# A minibinder on the surface of a Mycoplasma thioredoxin

The binder covers a patch of a Mycoplasma thioredoxin family protein where loops meet helices. An exposed tryptophan and a methionine-bearing helix lie next to an open stretch of loop backbone, and charged side chains flank them.

Target sequence: MLKVVKKDDKLDLSGPKNMVLFTATWCGMCSMFKPVVEEFVSKHDEVVVYSVDVDENRELAREYGVTSIPSYYIIENDKMVDSKVGFIPLPQLEKLVLG

The binder has 89 residues and faces this surface mainly with three strands.

Starting sequence: SEVRRFERILERMIQELKRAPDSEKSRIARRYANLLRREFPRYRGIRVRIDFDDDGDAWAIFNYIDPETGTPVSLLIDLDEERRRRNNQ

A model of the two together, with the target as the first chain:
């Protein structure tokens, strides 16, 4: 499931499999990664992906210490278990998120 | 090395931007972008701009193409983190 995060939204990361993804429209690599993320969520509806545009949500970007995009954070039951920066192909994203 | 030289100049730009008045930040960023383009012709697509968020805090948005991988790099740099920390204490 892909959720576009609105300004001032609070994230519910209490579920078993979450990914918080930071992007921007001015980010060329983010545009390349978008189809991979879309295919991932279509195949794995048990994973909640929160898409955060850093121009819309500077506060969340600041909270996570984001300095390079795309960046994404794997959170299970409110606990960060992994993170990555940059493009990876779908099999590597599946391995990162699902193990 | 070229990468270390590039990163050192980038860090110098960030520190100067953090110290500068908000009214000067765009001029400084343009000066450094021109310097980096001249000194590092292998680094294509160098662009930097200053952006202010809803709280009035300054950010630098910096883009280039990594000459070793050929892939775009996009950085978001908080220019007011240290000032904000002092104000929140």
């Amino acid at each position: 499931m892909l959720k576009v995060v609105k300004k001032d939204d609070k994230l519910d990361l209490s579920g078993p499999k979450n990914m918080v993804l930071f992007t921007a429209t001015w980010c060329g690599m983010c545009s390349m990664f978008k189809p991979v993320v879309e295919e991932f969520v279509s195949k794995h509806d048990e994973v909640v992906v929160y898409s955060v545009d850093v121009d819309e949500n500077r506060e969340l970007a600041r909270e996570y210490g984001v300095t390079s995009i795309p960046s994404y954070y794997i959170i299970e039951n409110d606990k960060m278990v992994d993170s990555k920066v940059g493009f990876i192909p779908l099999p590597q994203l599946e391995k990162l998120v699902l193990g | 090395s070229e990468v270390r030289r590039f990163e050192r100049i980038l860090e110098r730009m960030i520190q100067e931007l953090k110290r500068a008045p908000d009214s000067e930040k765009s001029r400084i960023a343009r000066r450094y972008a021109n310097l980096l383009r001249r000194e590092f012709p292998r680094y294509r697509g160098i662009r930097v701009r200053i952006d202010f968020d809803d709280d009035g805090d300054a950010w630098a948005i910096f883009n280039y193409i990594d000459p070793e991988t050929g892939t775009p790099v996009s950085l978001l740099i908080d220019l007011d983190e240290e000032r904000r920390r002092r104000n929140n204490q």

All structures and changes in binding described here are computed predictions, and none has been confirmed by measurement. Each candidate is built on the working design, the best sequence up to that point, and is compared with it.

## Strand 3 and the target's loops

The first candidate carries S74E. In the binder's strand 3, S74 rests against target W26 and C27 and forms a backbone-to-backbone hydrogen bond with target I69. Per the model, S74E probably impairs recognition of the target severely. No reliable bound arrangement emerges. A likely reason is that a long, charged glutamate cannot fit where the two backbones approach so closely.

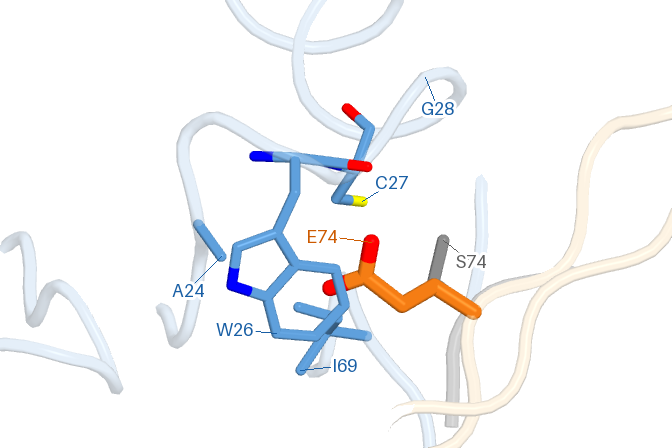
S74E is overlaid on the earlier design's pose near target A24, W26, C27, G28 and I69, with the old side chain gray, the new one orange and target residues blue. Throughout, dashed lines are the polar contacts of just the one model drawn; some don't hold up in repeat predictions, and the text doesn't count them.

P72E replaces a proline on the same strand that lies against target G28 and M29. The P72E form is predicted to perform on a par with the working design and is not carried forward. The glutamate hydrogen-bonds to the backbone of target G28, which may offset the lost proline packing.

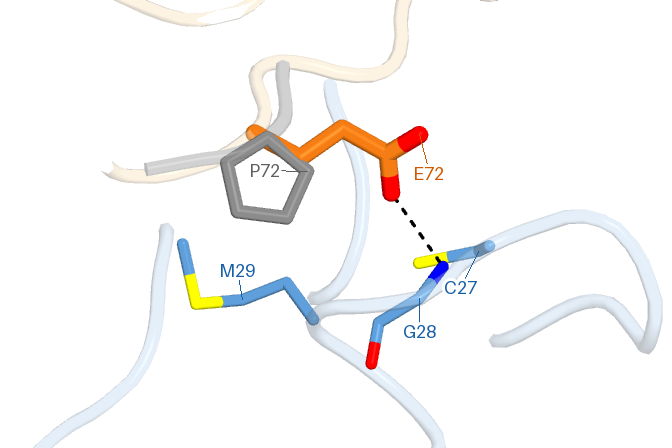
P72E is shown beside target C27, G28 and M29.

L75G removes a strand 3 side chain that touches target S68. Modeling suggests that the binder roughly retains its affinity, and the working design keeps its leucine. Glycine only grazes target W26, T67 and S68, but binder S74 gains a backbone hydrogen bond to target S68, and binder I77 settles against target T67. These neighbors may compensate for the missing side chain.

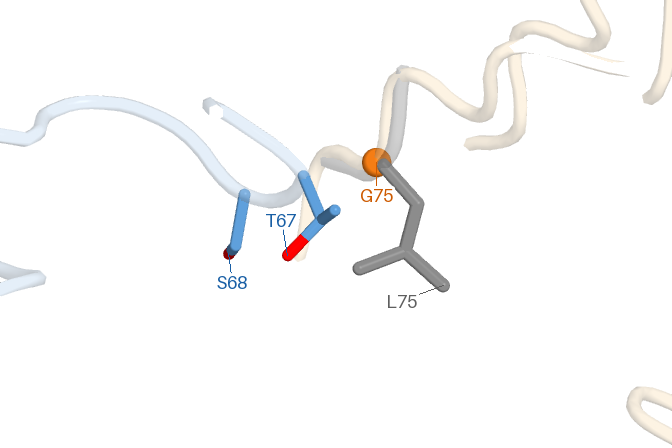
L75G is shown with target T67 and S68.

## Strands 1 and 2 around the target's tryptophan

D51Y alters strand 1, where the aspartate forms a salt bridge with target R58 while lying near the like charge of target D55. Predicted affinity after D51Y is greatly reduced. The model cannot place this candidate with confidence. Loss of the salt bridge, the bulk of the ring, or both may outweigh any relief from repulsion.

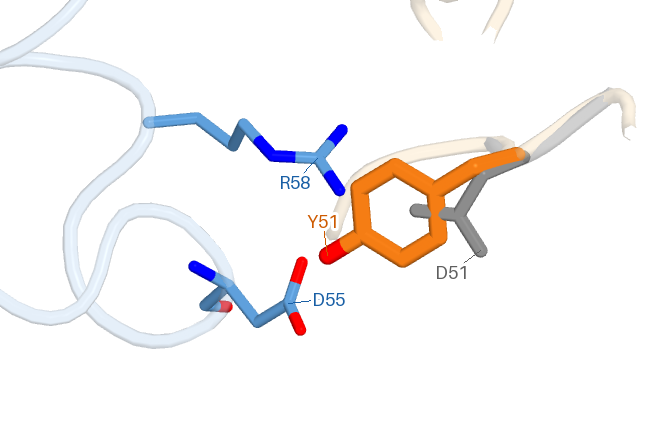
D51Y is overlaid on the earlier design's pose beside target D55 and R58.

R49W changes a strand 1 arginine that only brushes target W26. According to the model, R49W probably enhances recognition of the target, and this candidate becomes the working design. The new tryptophan lies against target W26, and binder N63 gains a hydrogen bond to that residue's backbone. A broad, rigid ring plausibly covers the exposed indole better than a flexible, charged arginine.

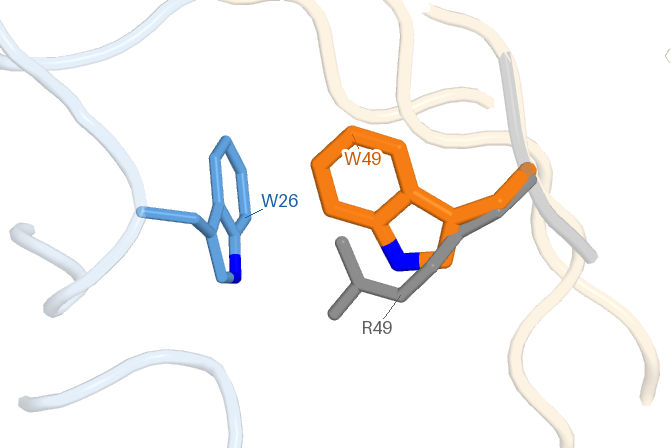
R49W is shown with target W26.

I61V+P72M shortens a strand 2 isoleucine that contacts target W26 and replaces the proline, which now rests on target M29 and M32. Against the target, this form is predicted to perform far worse than the working design. Valine still reaches target W26, but methionine scarcely meets target G28 and M29. Binder N63 loses its hydrogen bond, while binder T71 and S74 lose their packing against target M29 and W26, respectively. The interface seems to loosen broadly, and neither substitution can be blamed alone.

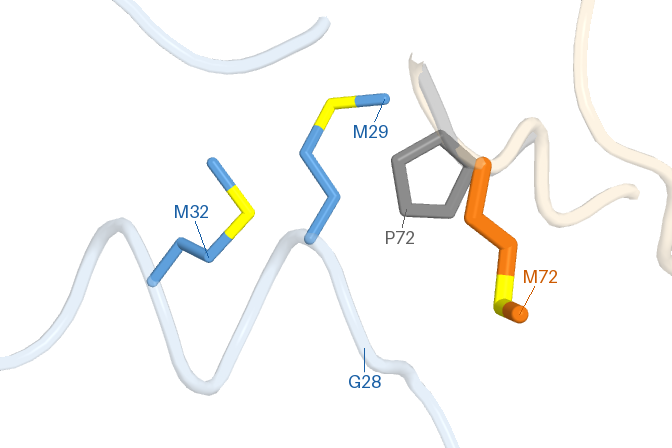
The P72M substitution of I61V+P72M is shown with target G28, M29 and M32.

I61W puts a larger side chain in place of the same isoleucine beside target W26. Modeling suggests that the binder loses much of its affinity. No dependable complex is predicted, perhaps because another indole crowds the space around the target's tryptophan.

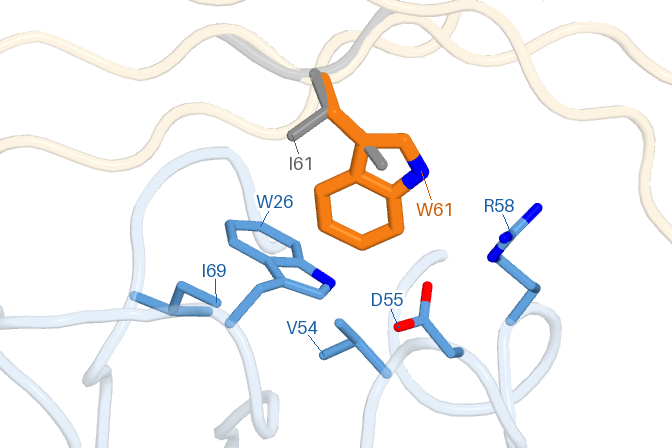
I61W is shown among target W26, V54, D55, R58 and I69.

D54N+N63Q changes a loop aspartate that pairs with target K7 and the strand 2 asparagine that bonds to the backbone of target W26. Expected affinity after these substitutions is sharply reduced. The binder's placement becomes uncertain. Neutralizing the aspartate would remove a salt bridge, and lengthening the amide could misalign a hydrogen bond, but their shares cannot be separated.

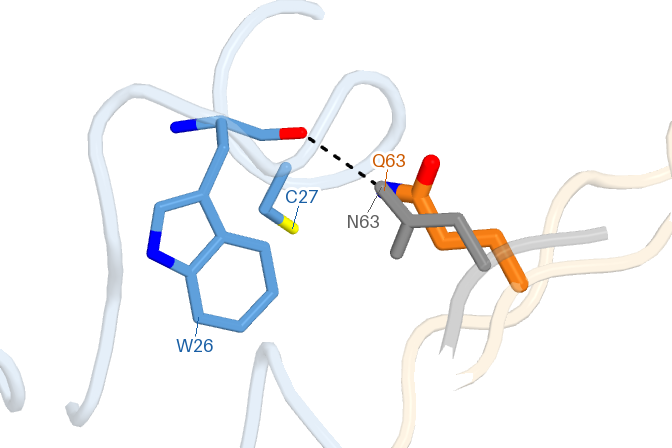
The N63Q substitution of D54N+N63Q is shown with target W26 and C27.

## The acidic loop and the methionine patch

D55N+T71E alters two edges of the interface. Binder D55 sits in a loop near the like charge of target E59, and binder T71 in strand 3 touches target M29. Per the model, the pair probably enhances recognition of the target, and both substitutions enter the working design. Binder N55 has only glancing contact with target E59 and R62, while binder E71 keeps the contact with target M29. Relief of repulsion is a reasonable explanation, although neither substitution is tested alone.

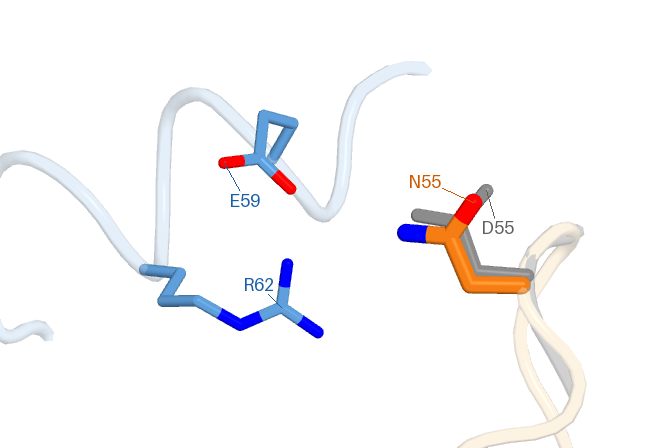
The D55N substitution of D55N+T71E is shown with target E59 and R62.

P72M now comes by itself, replacing a proline that spans target G28, M29 and M32. The P72M form is predicted to perform worse than the working design. Methionine keeps only the contact with target G28, which suggests that the compact ring fits this helix better than a flexible hydrophobic chain.

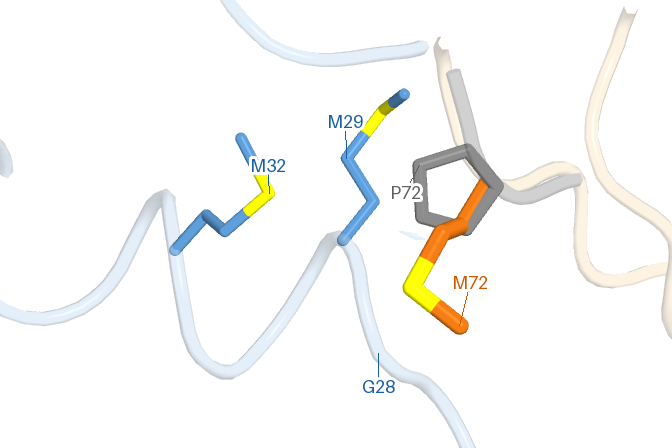
P72M is shown with target G28, M29 and M32.

P72D exchanges that proline, with the same target neighbors, for a short acid. Modeling suggests that the binder loses affinity. Aspartate contacts target G28 but neither methionine, and binder N63 loses its bond to target W26. The earlier tolerance of glutamate may reflect its longer reach and its hydrogen bond, or a background in which proline did not yet engage target M32.

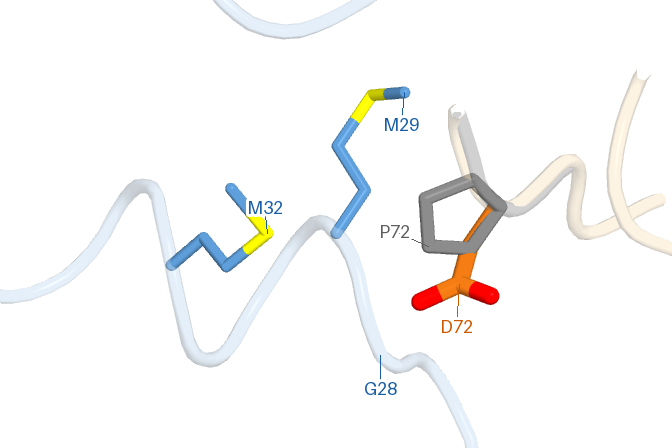
P72D is shown with target G28, M29 and M32.

## The tryptophan and its charged neighbors

W49Y puts a smaller aromatic ring in place of the binder tryptophan that lies against target W26. Computed affinity after W49Y is reduced. Tyrosine makes no lasting contact with the target, and the hydrogen bond from binder N63 disappears. Since that bond is also absent with arginine here, the larger indole probably both reaches target W26 and helps seat the adjacent strand.

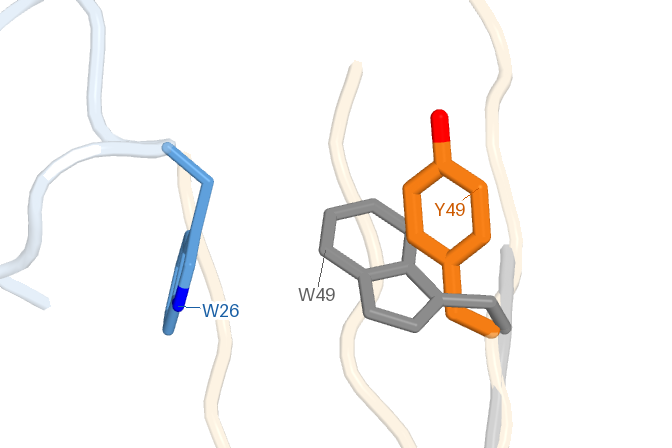
W49Y is shown beside target W26.

I61K introduces a positive charge where the strand 2 isoleucine meets target W26. In the model, I61K probably enhances recognition of the target, and it joins the working design. Lysine preserves the contact with target W26 and adds a salt bridge to target D55, despite the like charge of nearby target R58. Binder S74 gains packing against target I69, while binder L76 loses touch with target R58. A slender chain with a charged tip seems to serve both the ring and the acid without tryptophan's bulk.

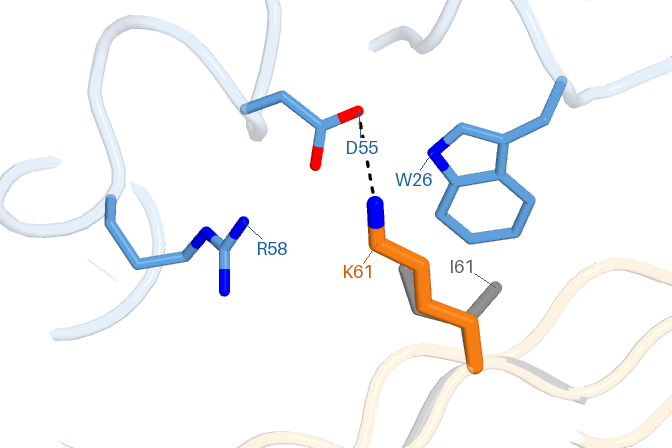
I61K is shown with target W26, D55 and R58.

## Across the face of the sheet

K61V+P72W replaces that lysine, which engages target W26 and D55, and the proline over target G28, M29 and M32. Against the target, this form is expected to perform far worse than the working design. No trustworthy binding geometry results. Valine cannot supply the salt bridge, and tryptophan may fit the proline site poorly, so either could contribute.

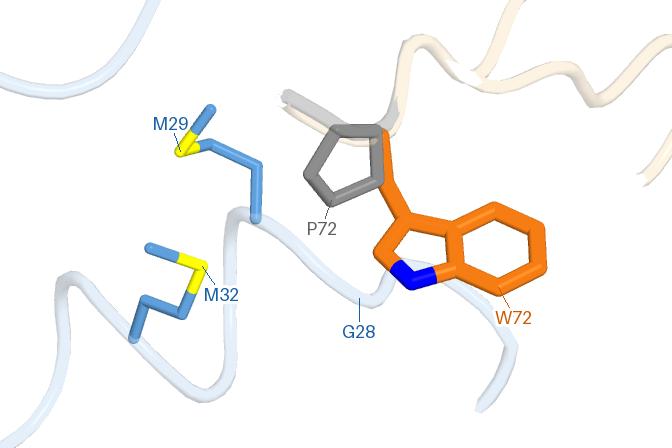
The P72W substitution of K61V+P72W is overlaid on the earlier design's pose near target G28, M29 and M32.

D51Y+P72W combines the same proline substitution with replacement of the aspartate paired with target R58. Modeling suggests that the binder suffers a large loss of affinity. Tyrosine merely skims target D55, and tryptophan contacts only target G28. The missing salt bridge and methionine contacts agree with the earlier single substitutions at these positions, though their contributions here remain unresolved.

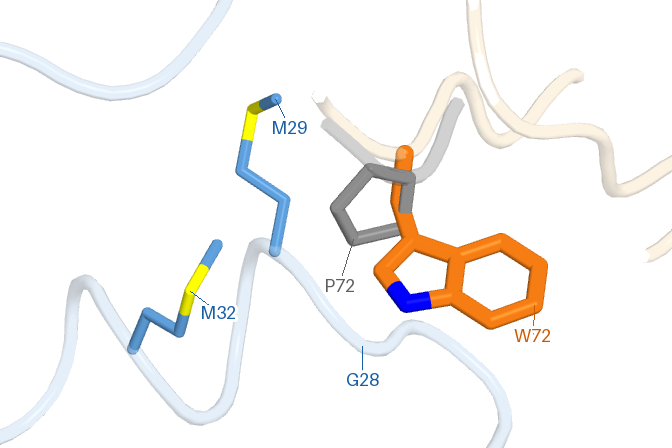
The P72W substitution of D51Y+P72W is shown with target G28, M29 and M32.

L76N changes a strand 3 leucine that nestles against target W26 and V54 and shares a backbone hydrogen bond with target T67. Predicted affinity after L76N is reduced. Asparagine keeps all these contacts, so they do not explain the result. A polar amide may simply be costly to bury among nonpolar neighbors.

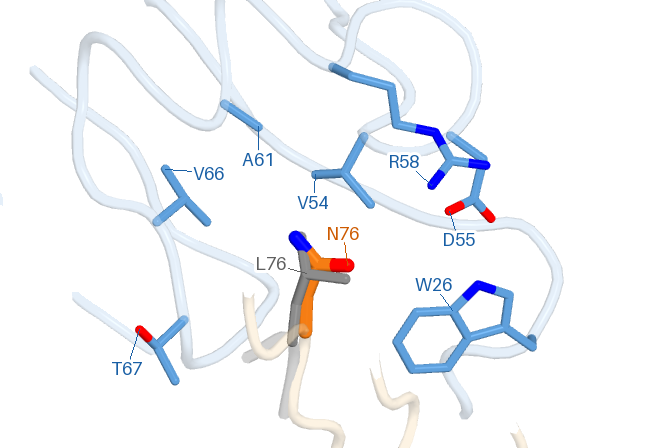
L76N is shown among target W26, V54, D55, R58, A61, V66 and T67.

K61Q+R84N replaces the lysine beside target W26 and D55, along with a helix 3 arginine that leans on target R62 despite their like charges. Per the model, the pair probably impairs recognition of the target severely. Neither new residue holds a stable contact, and the binder shifts on the target. Loss of the lysine's salt bridge and packing is a plausible cause, but the arginine's contact may matter too.

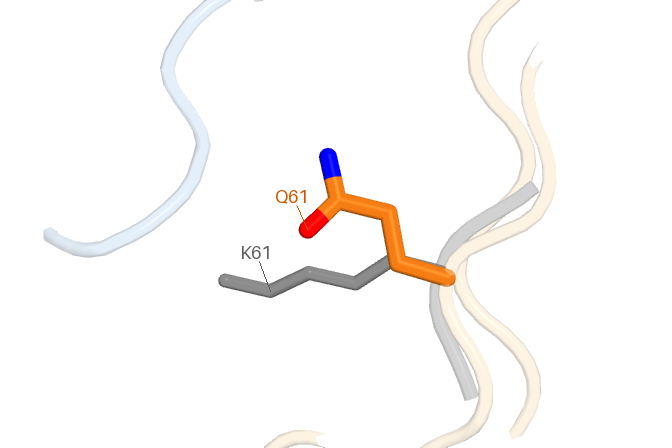
The K61Q substitution of K61Q+R84N is shown with the old binder overlaid on the new pose and no target residue close enough to draw.

## What the target wants from a binder

The best design overall carries R49W+D55N+I61K+T71E. It is predicted to bind far better than the starting design, and its interface is modeled with confidence.

Final sequence: SEVRRFERILERMIQELKRAPDSEKSRIARRYANLLRREFPRYRGIRVWIDFDDNGDAWAKFNYIDPETGEPVSLLIDLDEERRRRNNQ

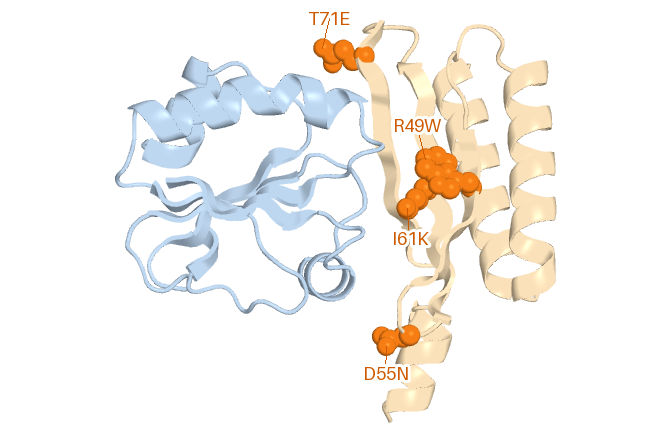
The whole final complex is shown with the target pale blue, the binder pale orange and the side chains that differ from the start as orange spheres.

The predictions favor a binder that surrounds target W26, with tryptophan at position 49, leucine at 76 and a lysine at 61 that also reaches target D55. Binder N63 adds a hydrogen bond to the backbone of target W26. Strand 3 pairs with the backbone of target I69 and T67 through positions 74 and 76, with a small serine favored over glutamate at 74. Proline at 72 covers the target's methionines, whereas the side chain at 75 appears dispensable.

Around this center, the favored design sets acids against the target's basic residues: binder D51 against target R58, binder D54 against target K7, and binder D53, D57 and D78 against target R62. A neutral residue at binder position 55 and glutamate at 71 are supported only as a pair.

The predictions argue against tyrosine at binder positions 49 or 51, tryptophan at 61, methionine or aspartate at 72, glutamate at 74 and asparagine at 76.